The target is an RES domain-containing protein from Paenibacillus.

Target sequence: MYVSNNVDALNKYQQFTKLFEKNRFLIDQDHDFIKHYLSSLATKTHEVRKGQKFYRARVNGLSPFENDKDLDAPPDGKASFGRVNPRGISYLYVAETKKTVIAEVQPWLNASITIAECTALDSLKVVDLLPSQQEIVAAHSYRKVISDEFSKPVRPDTKELDYVPTQYMAEWFKSKGLDGIRYGSALHFGGINLAFFDPTKLQVRKIEEVTVKAIDYSTD

Starting nanobody, numbered sequentially along the chain: QVQLVETGGGLVQAGGSLRLSCAASGRTFSLYLIAWFRQAPGTEREFVALIDSDGDSAYADSVKGRFVISRDNDKNMAYLQMNSLKSEDTAIYYCGAVRSGRLFPLSKPSSYDYWGQGTQVTVSS

The two are predicted to dock like this:
């Protein structure tokens, strides 16, 4: 059962996001959110073992992607902005399972999808934004609130400035020597996503093509 | 792989003006955020102004209203127009560069990947 006190943590996060409306370049490093809550979040980490595998996907156009390079993260300078990366800076977005990564690309019925396997070339350490069961039921869980912010799907009305706070938090984690972030999927219950700050630390290899045969929705 | 060279420093009387230039070598200048820092003897390098690849800028409070940063991507140049100079503006001025899109923390010299050699500005009474 979810506890309604996430409203207080969400309000404090929203107060933090307003700093970026005024001056996104010169954020006060002594701000309470940074000092107390970001630091606390960084204490829970997850080890990615050398050889551990993840999945990345792209929806095909007229023909499937042929080369492993077609599934790489964009080159630096060419990256569109995302929830985790600012415009022009490239991070590698992956999921722990094929089912999760397929949901994350938000395909339509009969869409053709190319799936790549991404293999860690070294041991990596990521910040773990997945809340524990205690944190899910706790009144003050910033981990739950922040995980949900990273998990939100891209919408047609999403603006670049809407992502600046999550991009800032990712850059803060990167500045602490972490290799990426691990967060939940809003599109696949129980699914887990990762974003790696240095795409060269994983090898991307095309493994299969699939076609979407059914899509199920749950509503209130 | 960006080299930066500052020019335009010199001796000027209080109340006067100078324009500093930061010339960059390399074809990727337009992808970089450019900042000016300054360092007086016995002090740490302090933030003065920045301008990102889209032309959005920010200034230290001590120079706001007096200094204007600008850039010309076609010429691989950034400029710092310094007006109403005061004796406390005396320093070596450095331009620094980092990929545009970085947010954290742009007022600190450690956030910048490339630096010029500096140009001396001296403001006499």
């Amino acid at each position: 059962m979810y506890v309604s006190n996430n409203v207080d943590a969400l309000n404090k996060y929203q107060q933090f996001t307003k700093l970026f409306e005024k001056n996104r370049f010169l954020i006060d490093q002594d701000h309470d959110f940074i000092k107390h809550y970001l630091s606390s979040l960084a204490t829970k980490t997850h080890e990615v073992r050398k050889g551990q595998k993840f999945y990345r996907a792209r929806v095909n156009g007229l023909s499937p992607f042929e080369n492993d390079k077609d599934l790489d993260a964009p080159p630096d300078g060419k990256a569109s902005f995302g929830r985790v990366n600012p415009r022009g800076i490239s991070y590698l977005y992956v999921a722990e399972t094929k089912k999760t990564v397929i949901a994350e690309v938000q395909p339509w019925l009969n869409a053709s999808i190319t799936i790549a396997e991404c293999t860690a070339l070294d041991s990596l350490k990521v910040v773990d934004l997945l809340p524990s069961q205690q944190e899910i039921v706790a009144a003050h869980s910033y981990r739950k609130v922040i995980s949900d912010e990273f998990s939100k799907p891209v919408r047609p009305d999403t603006k670049e400035l809407d992502y600046v706070p999550t991009q800032y938090m990712a850059e803060w984690f990167k500045s602490k020597g972490l290799d990426g972030i691990r967060y939940g999927s809003a599109l696949h219950f129980g699914g887990i996503n990762l974003a790696f700050f240095d795409p060269t630390k994983l090898q991307v290899r095309k493994i299969e093509e699939v076609t979407v045969k059914a899509i199920d929705y749950s509503t209130d | 792989q960006v080299q930066l060279v500052e020019t335009g420093g010199g001796l000027v009387q209080a109340g006067g003006s100078l324009r500093l230039s930061c010339a960059a070598s390399g074809r990727t200048f337009s992808l970089y955020l450019i900042a000016w820092f300054r360092q007086a003897p016995g002090t740490e390098r302090e933030f003065v102004a920045l301008i990102d690849s889209d032309g959005d800028s920010a200034y230290a409070d001590s120079v706001k209203g007096r200094f204007v940063i600008s850039r010309d991507n076609d010429k691989n140049m950034a400029y710092l127009q310094m007006n109403s100079l005061k004796s406390e503006d005396t320093a070596i001025y450095y331009c620094g560069a980092v990929r545009s899109g970085r947010l954290f923390p742009l007022s600190k010299p450690s956030s910048y990947d490339y630096w010029g050699q500096g140009t001396q500005v001296t403001v006499s009474s």

All structures and binding effects described here come from computation, not from experiment.

The first design, with the nanobody mutations Leu106 to Tyr and Ser107 to Arg, is strongly disfavored by the calculation. In the starting nanobody, these CDR3 residues face a hydrophobic stretch of target loop: Leu106 rests on Phe25, and Ser107 grazes Leu26. The variant has no reliable pose, so crowding by the larger side chains is only a guess. The starting sequence remains the incumbent, the best so far and the basis for the next design.

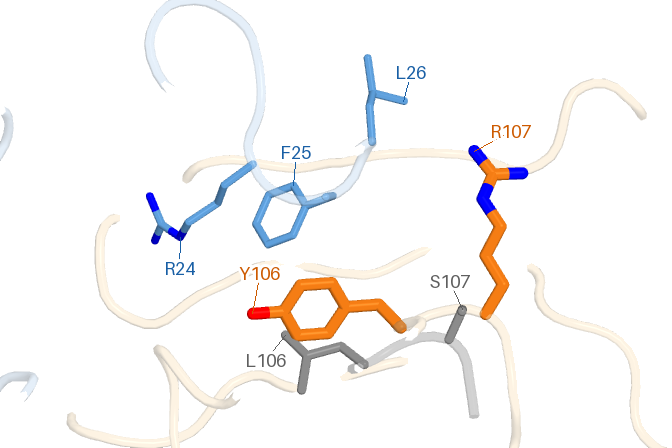
Leu106 to Tyr and Ser107 to Arg near target Arg24, Phe25 and Leu26, with old side chains gray, new ones orange and target residues blue. Only one of the repeated predictions is pictured each time, with dashes for its possible hydrogen bonds; a bond that most other predictions lack is treated as absent in the text.

Leu106 to Gly with Ser107 to Ala is disfavored. Glycine removes the side chain that covered target Phe25, while alanine takes away a hydroxyl near Leu26. Lost hydrophobic packing is a plausible cost, though the complex is again too uncertain to read.

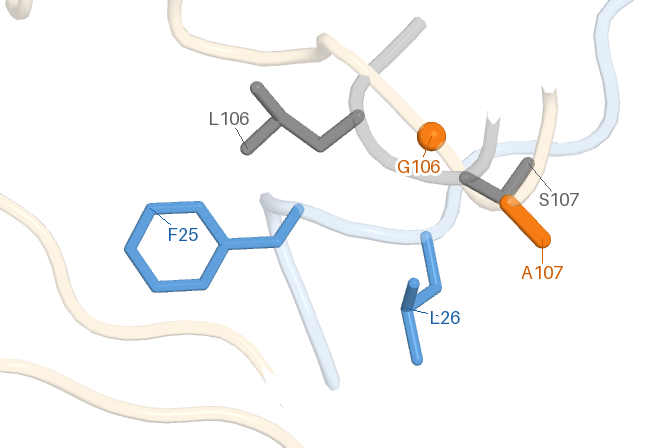
Leu106 to Gly and Ser107 to Ala beside target Phe25 and Leu26.

The calculation strongly disfavors Leu50 to Glu, Arg99 to Ser and Leu103 to Ile together. Leu50, in CDR2, also lies against target Phe25, an unpromising place for a carboxylate. In CDR3, Arg99 contacts target Asp76 and hydrogen-bonds to the Gly88 backbone, while Leu103 nestles among Arg24, Val164, Gln167 and Tyr168. Serine has less reach and isoleucine branches closer to the backbone, but no dependable pose shows which change matters.

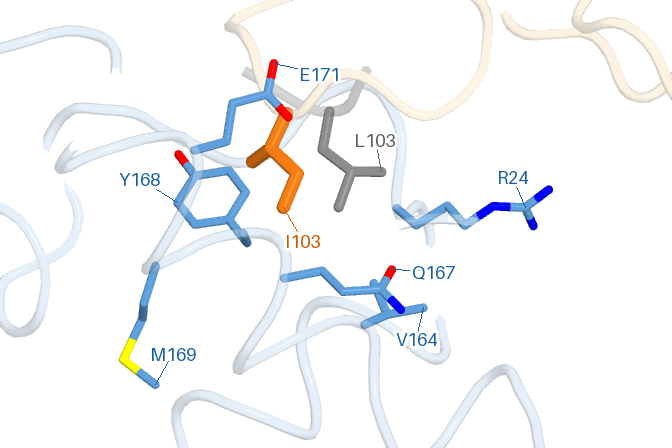
Leu103 to Ile, overlaid on the earlier design's pose, with target Arg24, Val164, Gln167, Tyr168 and Glu171.

Pairing Ser57 to Glu with Leu106 to Phe is disfavored. Ser57 in CDR2 only brushes target Phe25, whereas Leu106 sits against it. The variant cannot be placed with confidence; either the added charge or the rigid ring might suit that surface poorly.

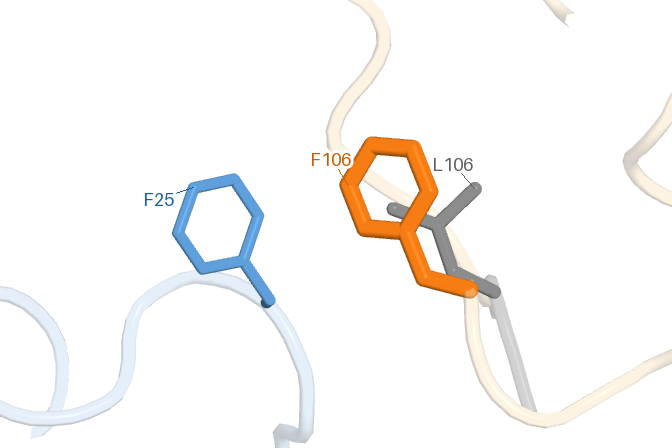
Leu106 to Phe next to target Phe25.

Arg99 to Gln, Phe104 to Tyr and Pro105 to Gly, all in CDR3, are strongly favored, and this design becomes the incumbent. Gln99 gives up target Asp76 but keeps the hydrogen bond to the Gly88 backbone and now leans on Ile89. Like the phenylalanine, Tyr104 packs against target Gln29 and the helical residues Tyr168, Glu171, Trp172 and Ser175, with its backbone bonded to Glu171. It also adds a hydrogen bond to Gln29, which Gly105 scarcely reaches now that the proline ring is gone. Elsewhere, nanobody Asp54 gains a salt bridge to target Arg87. Glycine may let the loop settle better, but the credit belongs to the set.

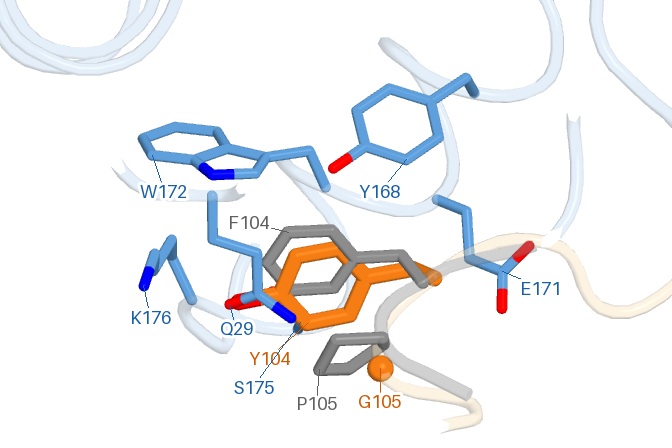
Phe104 to Tyr and Pro105 to Gly with target Gln29, Tyr168, Glu171, Trp172 and Ser175.

Combining Ser53 to Ile with the reversions Gln99 to Arg and Tyr104 to Phe is disfavored relative to the new incumbent. Position 53, in CDR2, makes no lasting target contact with either side chain. Arg99 merely skims target Asp76 and Gly77, losing the Gly88 and Ile89 contacts, and Phe104 keeps its packing but not the Gln29 hydrogen bond. Nanobody Arg102 also leaves target Ile89, and Leu103 leaves Arg24. A new salt bridge from Asp54 to target Arg24 apparently does not compensate.

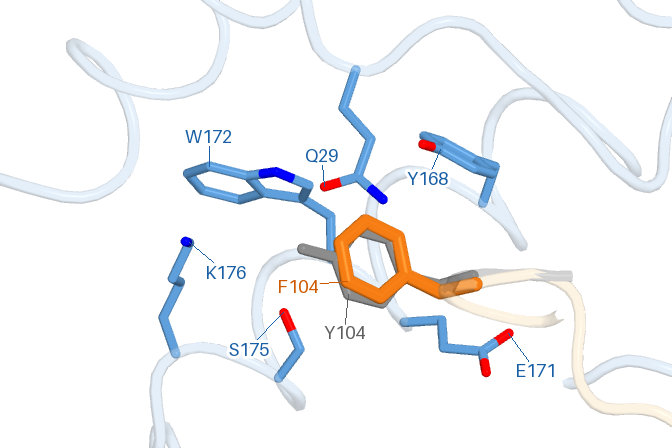
Tyr104 to Phe among target Gln29, Tyr168, Glu171, Trp172 and Ser175.

The next design carries Leu33 to Gln, Tyr104 to Phe and Gly105 to Asp, and the calculation disfavors it. Leu33 in CDR1 packs against target Phe25, which the polar glutamine hardly meets. Asp105 gains contact with target Gln29, but Phe104 cannot hydrogen-bond to it, and Leu103 again slips off Arg24. Thinner coverage of Phe25 may be part of the cost.

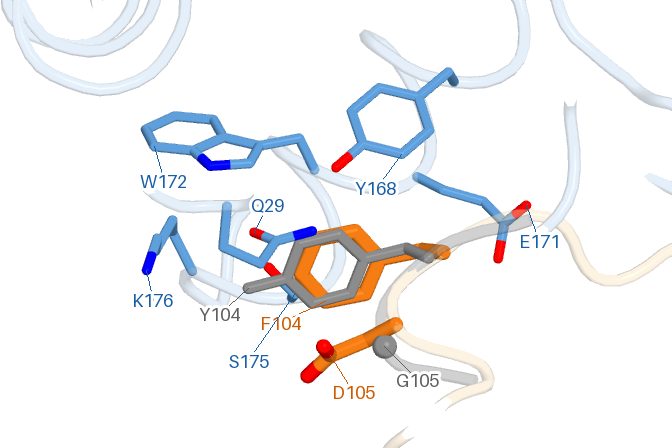
Tyr104 to Phe and Gly105 to Asp near target Gln29, Tyr168, Glu171 and Trp172.

Tyr59 to Phe with Gly105 to His is strongly disfavored. Position 59, in CDR2, stays at the fringe of target Leu26. His105 packs against target Gln29 and hydrogen-bonds to its backbone, while Tyr104 loses its own bond to Gln29 and Leu103 loses Arg24. This exchange hardly explains so large a drop, though a side chain at 105 may disturb a loop shape that glycine allows.

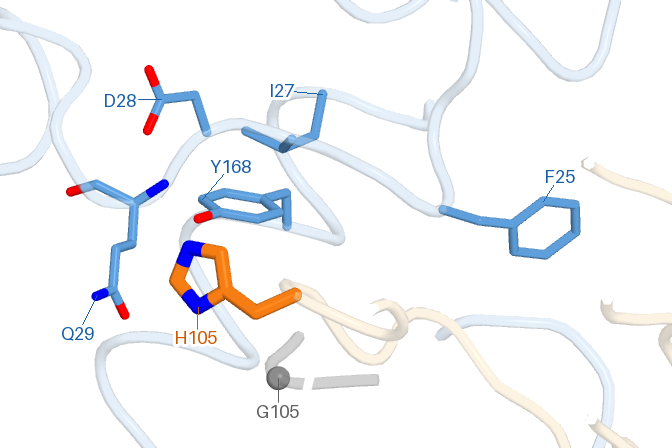
Gly105 to His beside target Phe25, Ile27, Asp28, Gln29 and Tyr168.

Asp56 to Trp, Gly101 to Phe and Gly105 to His form a design that the calculation strongly disfavors. Asp56 in CDR2 lies against target Arg24 and Phe25 and makes a salt bridge with the arginine, which tryptophan cannot do. Gly101 in CDR3 passes lightly by target Pro86, Arg87, Ile89 and Glu171, and Gly105 by Gln29. No credible pose emerges, so lost charge pairing and added bulk are both suspects.

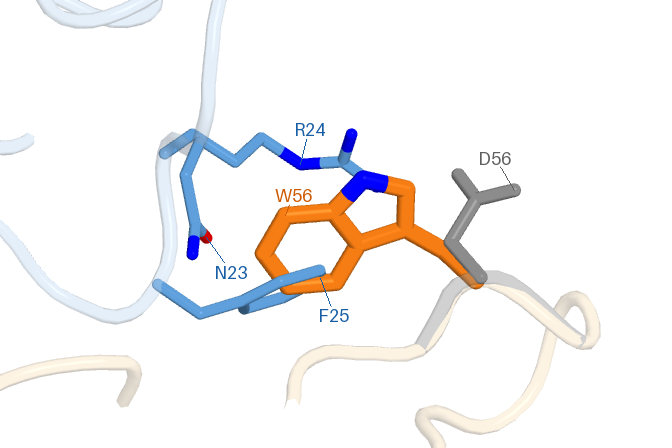
Asp56 to Trp, superimposed on the earlier design's pose, with target Asn23, Arg24 and Phe25.

With Leu50 to Phe and Gly101 to Lys, the nanobody is strongly disfavored. The first mutation enlarges a side chain already against target Phe25, and the second introduces a long, positive one near target Arg87. Crowding or repulsion could be responsible, but the predicted complex is too unreliable to say.

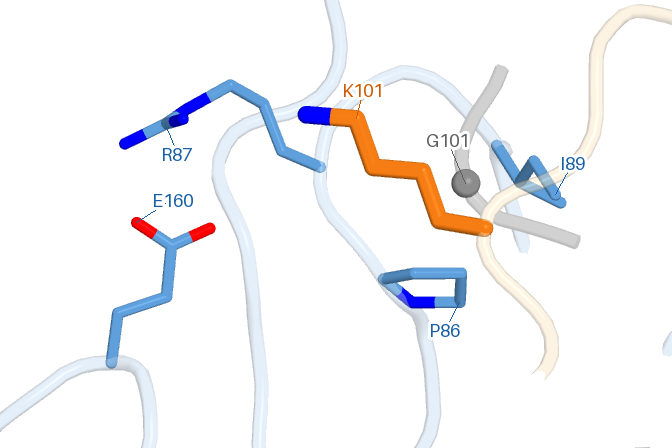
Gly101 to Lys, placed on the earlier design's pose, near target Pro86, Arg87, Ile89 and Glu160.

Arg102 to Lys with Tyr104 to Leu is favored, and both mutations pass into the incumbent. Lys102 preserves the salt bridge to target Glu171 while releasing Ile89. Leu104 still packs against target Gln29, Tyr168, Glu171 and Trp172 and keeps the backbone bond to Glu171, but drops the Ser175 contact and the Gln29 hydrogen bond. Nanobody Asp54 gains a salt bridge to target Arg24. The contacts do not fully explain the gain, but they suggest that position 104 needs neither a ring nor a hydroxyl.

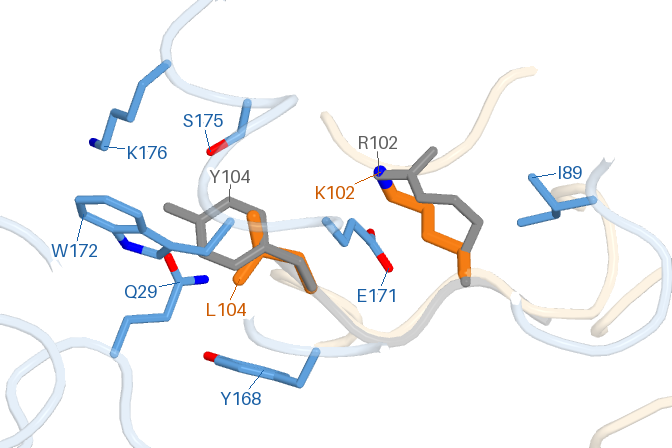
Arg102 to Lys and Tyr104 to Leu with target Gln29, Ile89, Tyr168, Glu171 and Trp172.

Against this incumbent, Leu104 to Lys with Gly105 to Gln is strongly disfavored, and yields no trustworthy pose. Lysine brings a charge to where leucine lay against target Tyr168 and Trp172, which may be costly even with Glu171 nearby. Glutamine also restricts the backbone where glycine sat beside target Gln29.

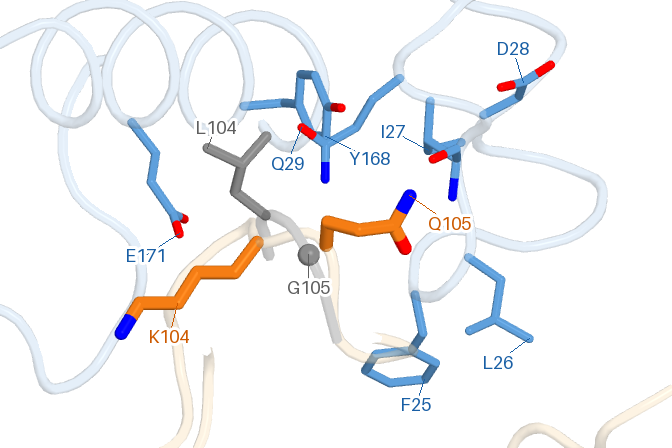
Leu104 to Lys and Gly105 to Gln, overlaid on the earlier design's pose, near target Phe25, Gln29, Tyr168 and Glu171.

The calculation strongly disfavors Leu31 to Arg with Leu106 to Phe. Leu31 in CDR1 rests on target Gly77, and Leu106 on Phe25. The variant's placement is uncertain. Phe106 has now appeared in disfavored designs with different partners, which casts suspicion on it without clearing Arg31.

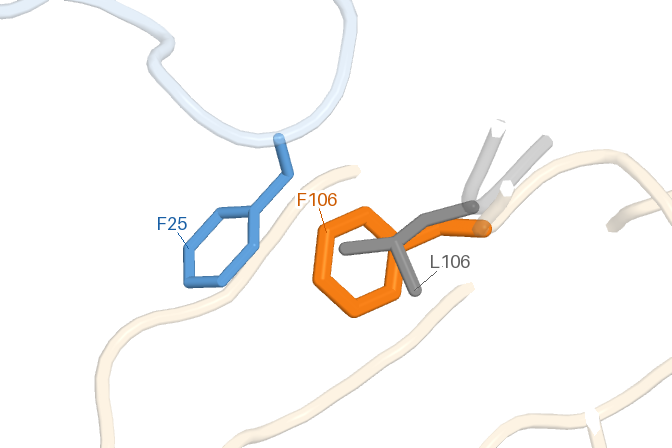
Leu106 to Phe alongside target Phe25.

Ala58 to Arg, Leu106 to Phe and Ser107 to Phe are together strongly disfavored. Ala58 in CDR2 fits against target Phe25 and Leu26, the same patch that Leu106 and Ser107 face. Enlarging them all probably overfills the space, although there is no convincing pose to confirm it.

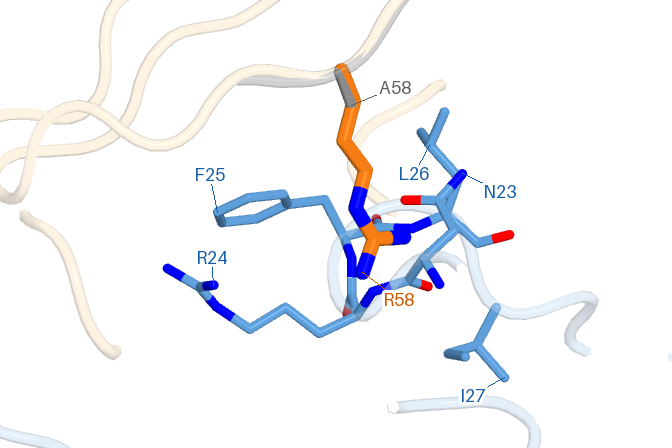
Ala58 to Arg, superimposed on the earlier design's pose, with target Asn23, Arg24, Phe25, Leu26 and Ile27.

The best design overall carries Arg99 to Gln, Arg102 to Lys, Phe104 to Leu and Pro105 to Gly. The calculation strongly favors it over the start, with moderate confidence in the interface.

Final sequence: QVQLVETGGGLVQAGGSLRLSCAASGRTFSLYLIAWFRQAPGTEREFVALIDSDGDSAYADSVKGRFVISRDNDKNMAYLQMNSLKSEDTAIYYCGAVQSGKLLGLSKPSSYDYWGQGTQVTVSS

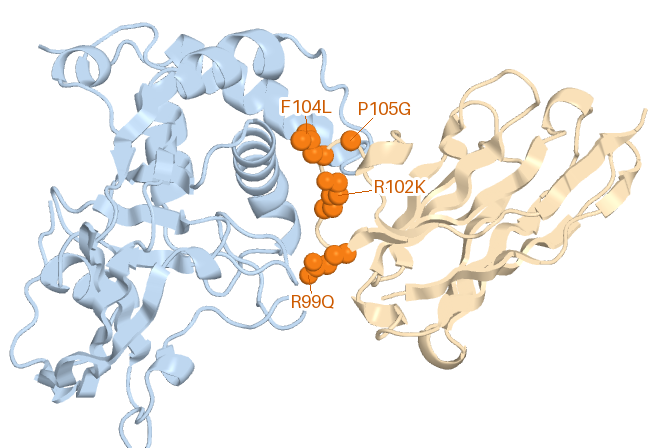
The final complex, with the target pale blue, the nanobody pale orange and side chains that differ from the start as orange spheres.

The predictions favor a close, mostly aliphatic cover for target Phe25 and Leu26, supplied by nanobody Leu33, Leu50, Ala58, Leu106 and framework Phe47. Beside it, Asp52, Asp54 and Asp56 answer the charge of target Arg24. Along the target helix from Val164 to Trp172, the preferred arrangement is hydrophobic side chains at 103 and 104, their backbones bonded to Glu171, and a positive residue at 102 to pair with that glutamate. Gln99 suits the target's Gly88 backbone and Ile89.

The predictions argue against adding bulk or charge around target Phe25, removing Leu106 or Asp56, putting a charge at 104, or replacing the glycines at 101 and 105 with larger residues. Since every design changes more than one position, these preferences are inferred from combinations.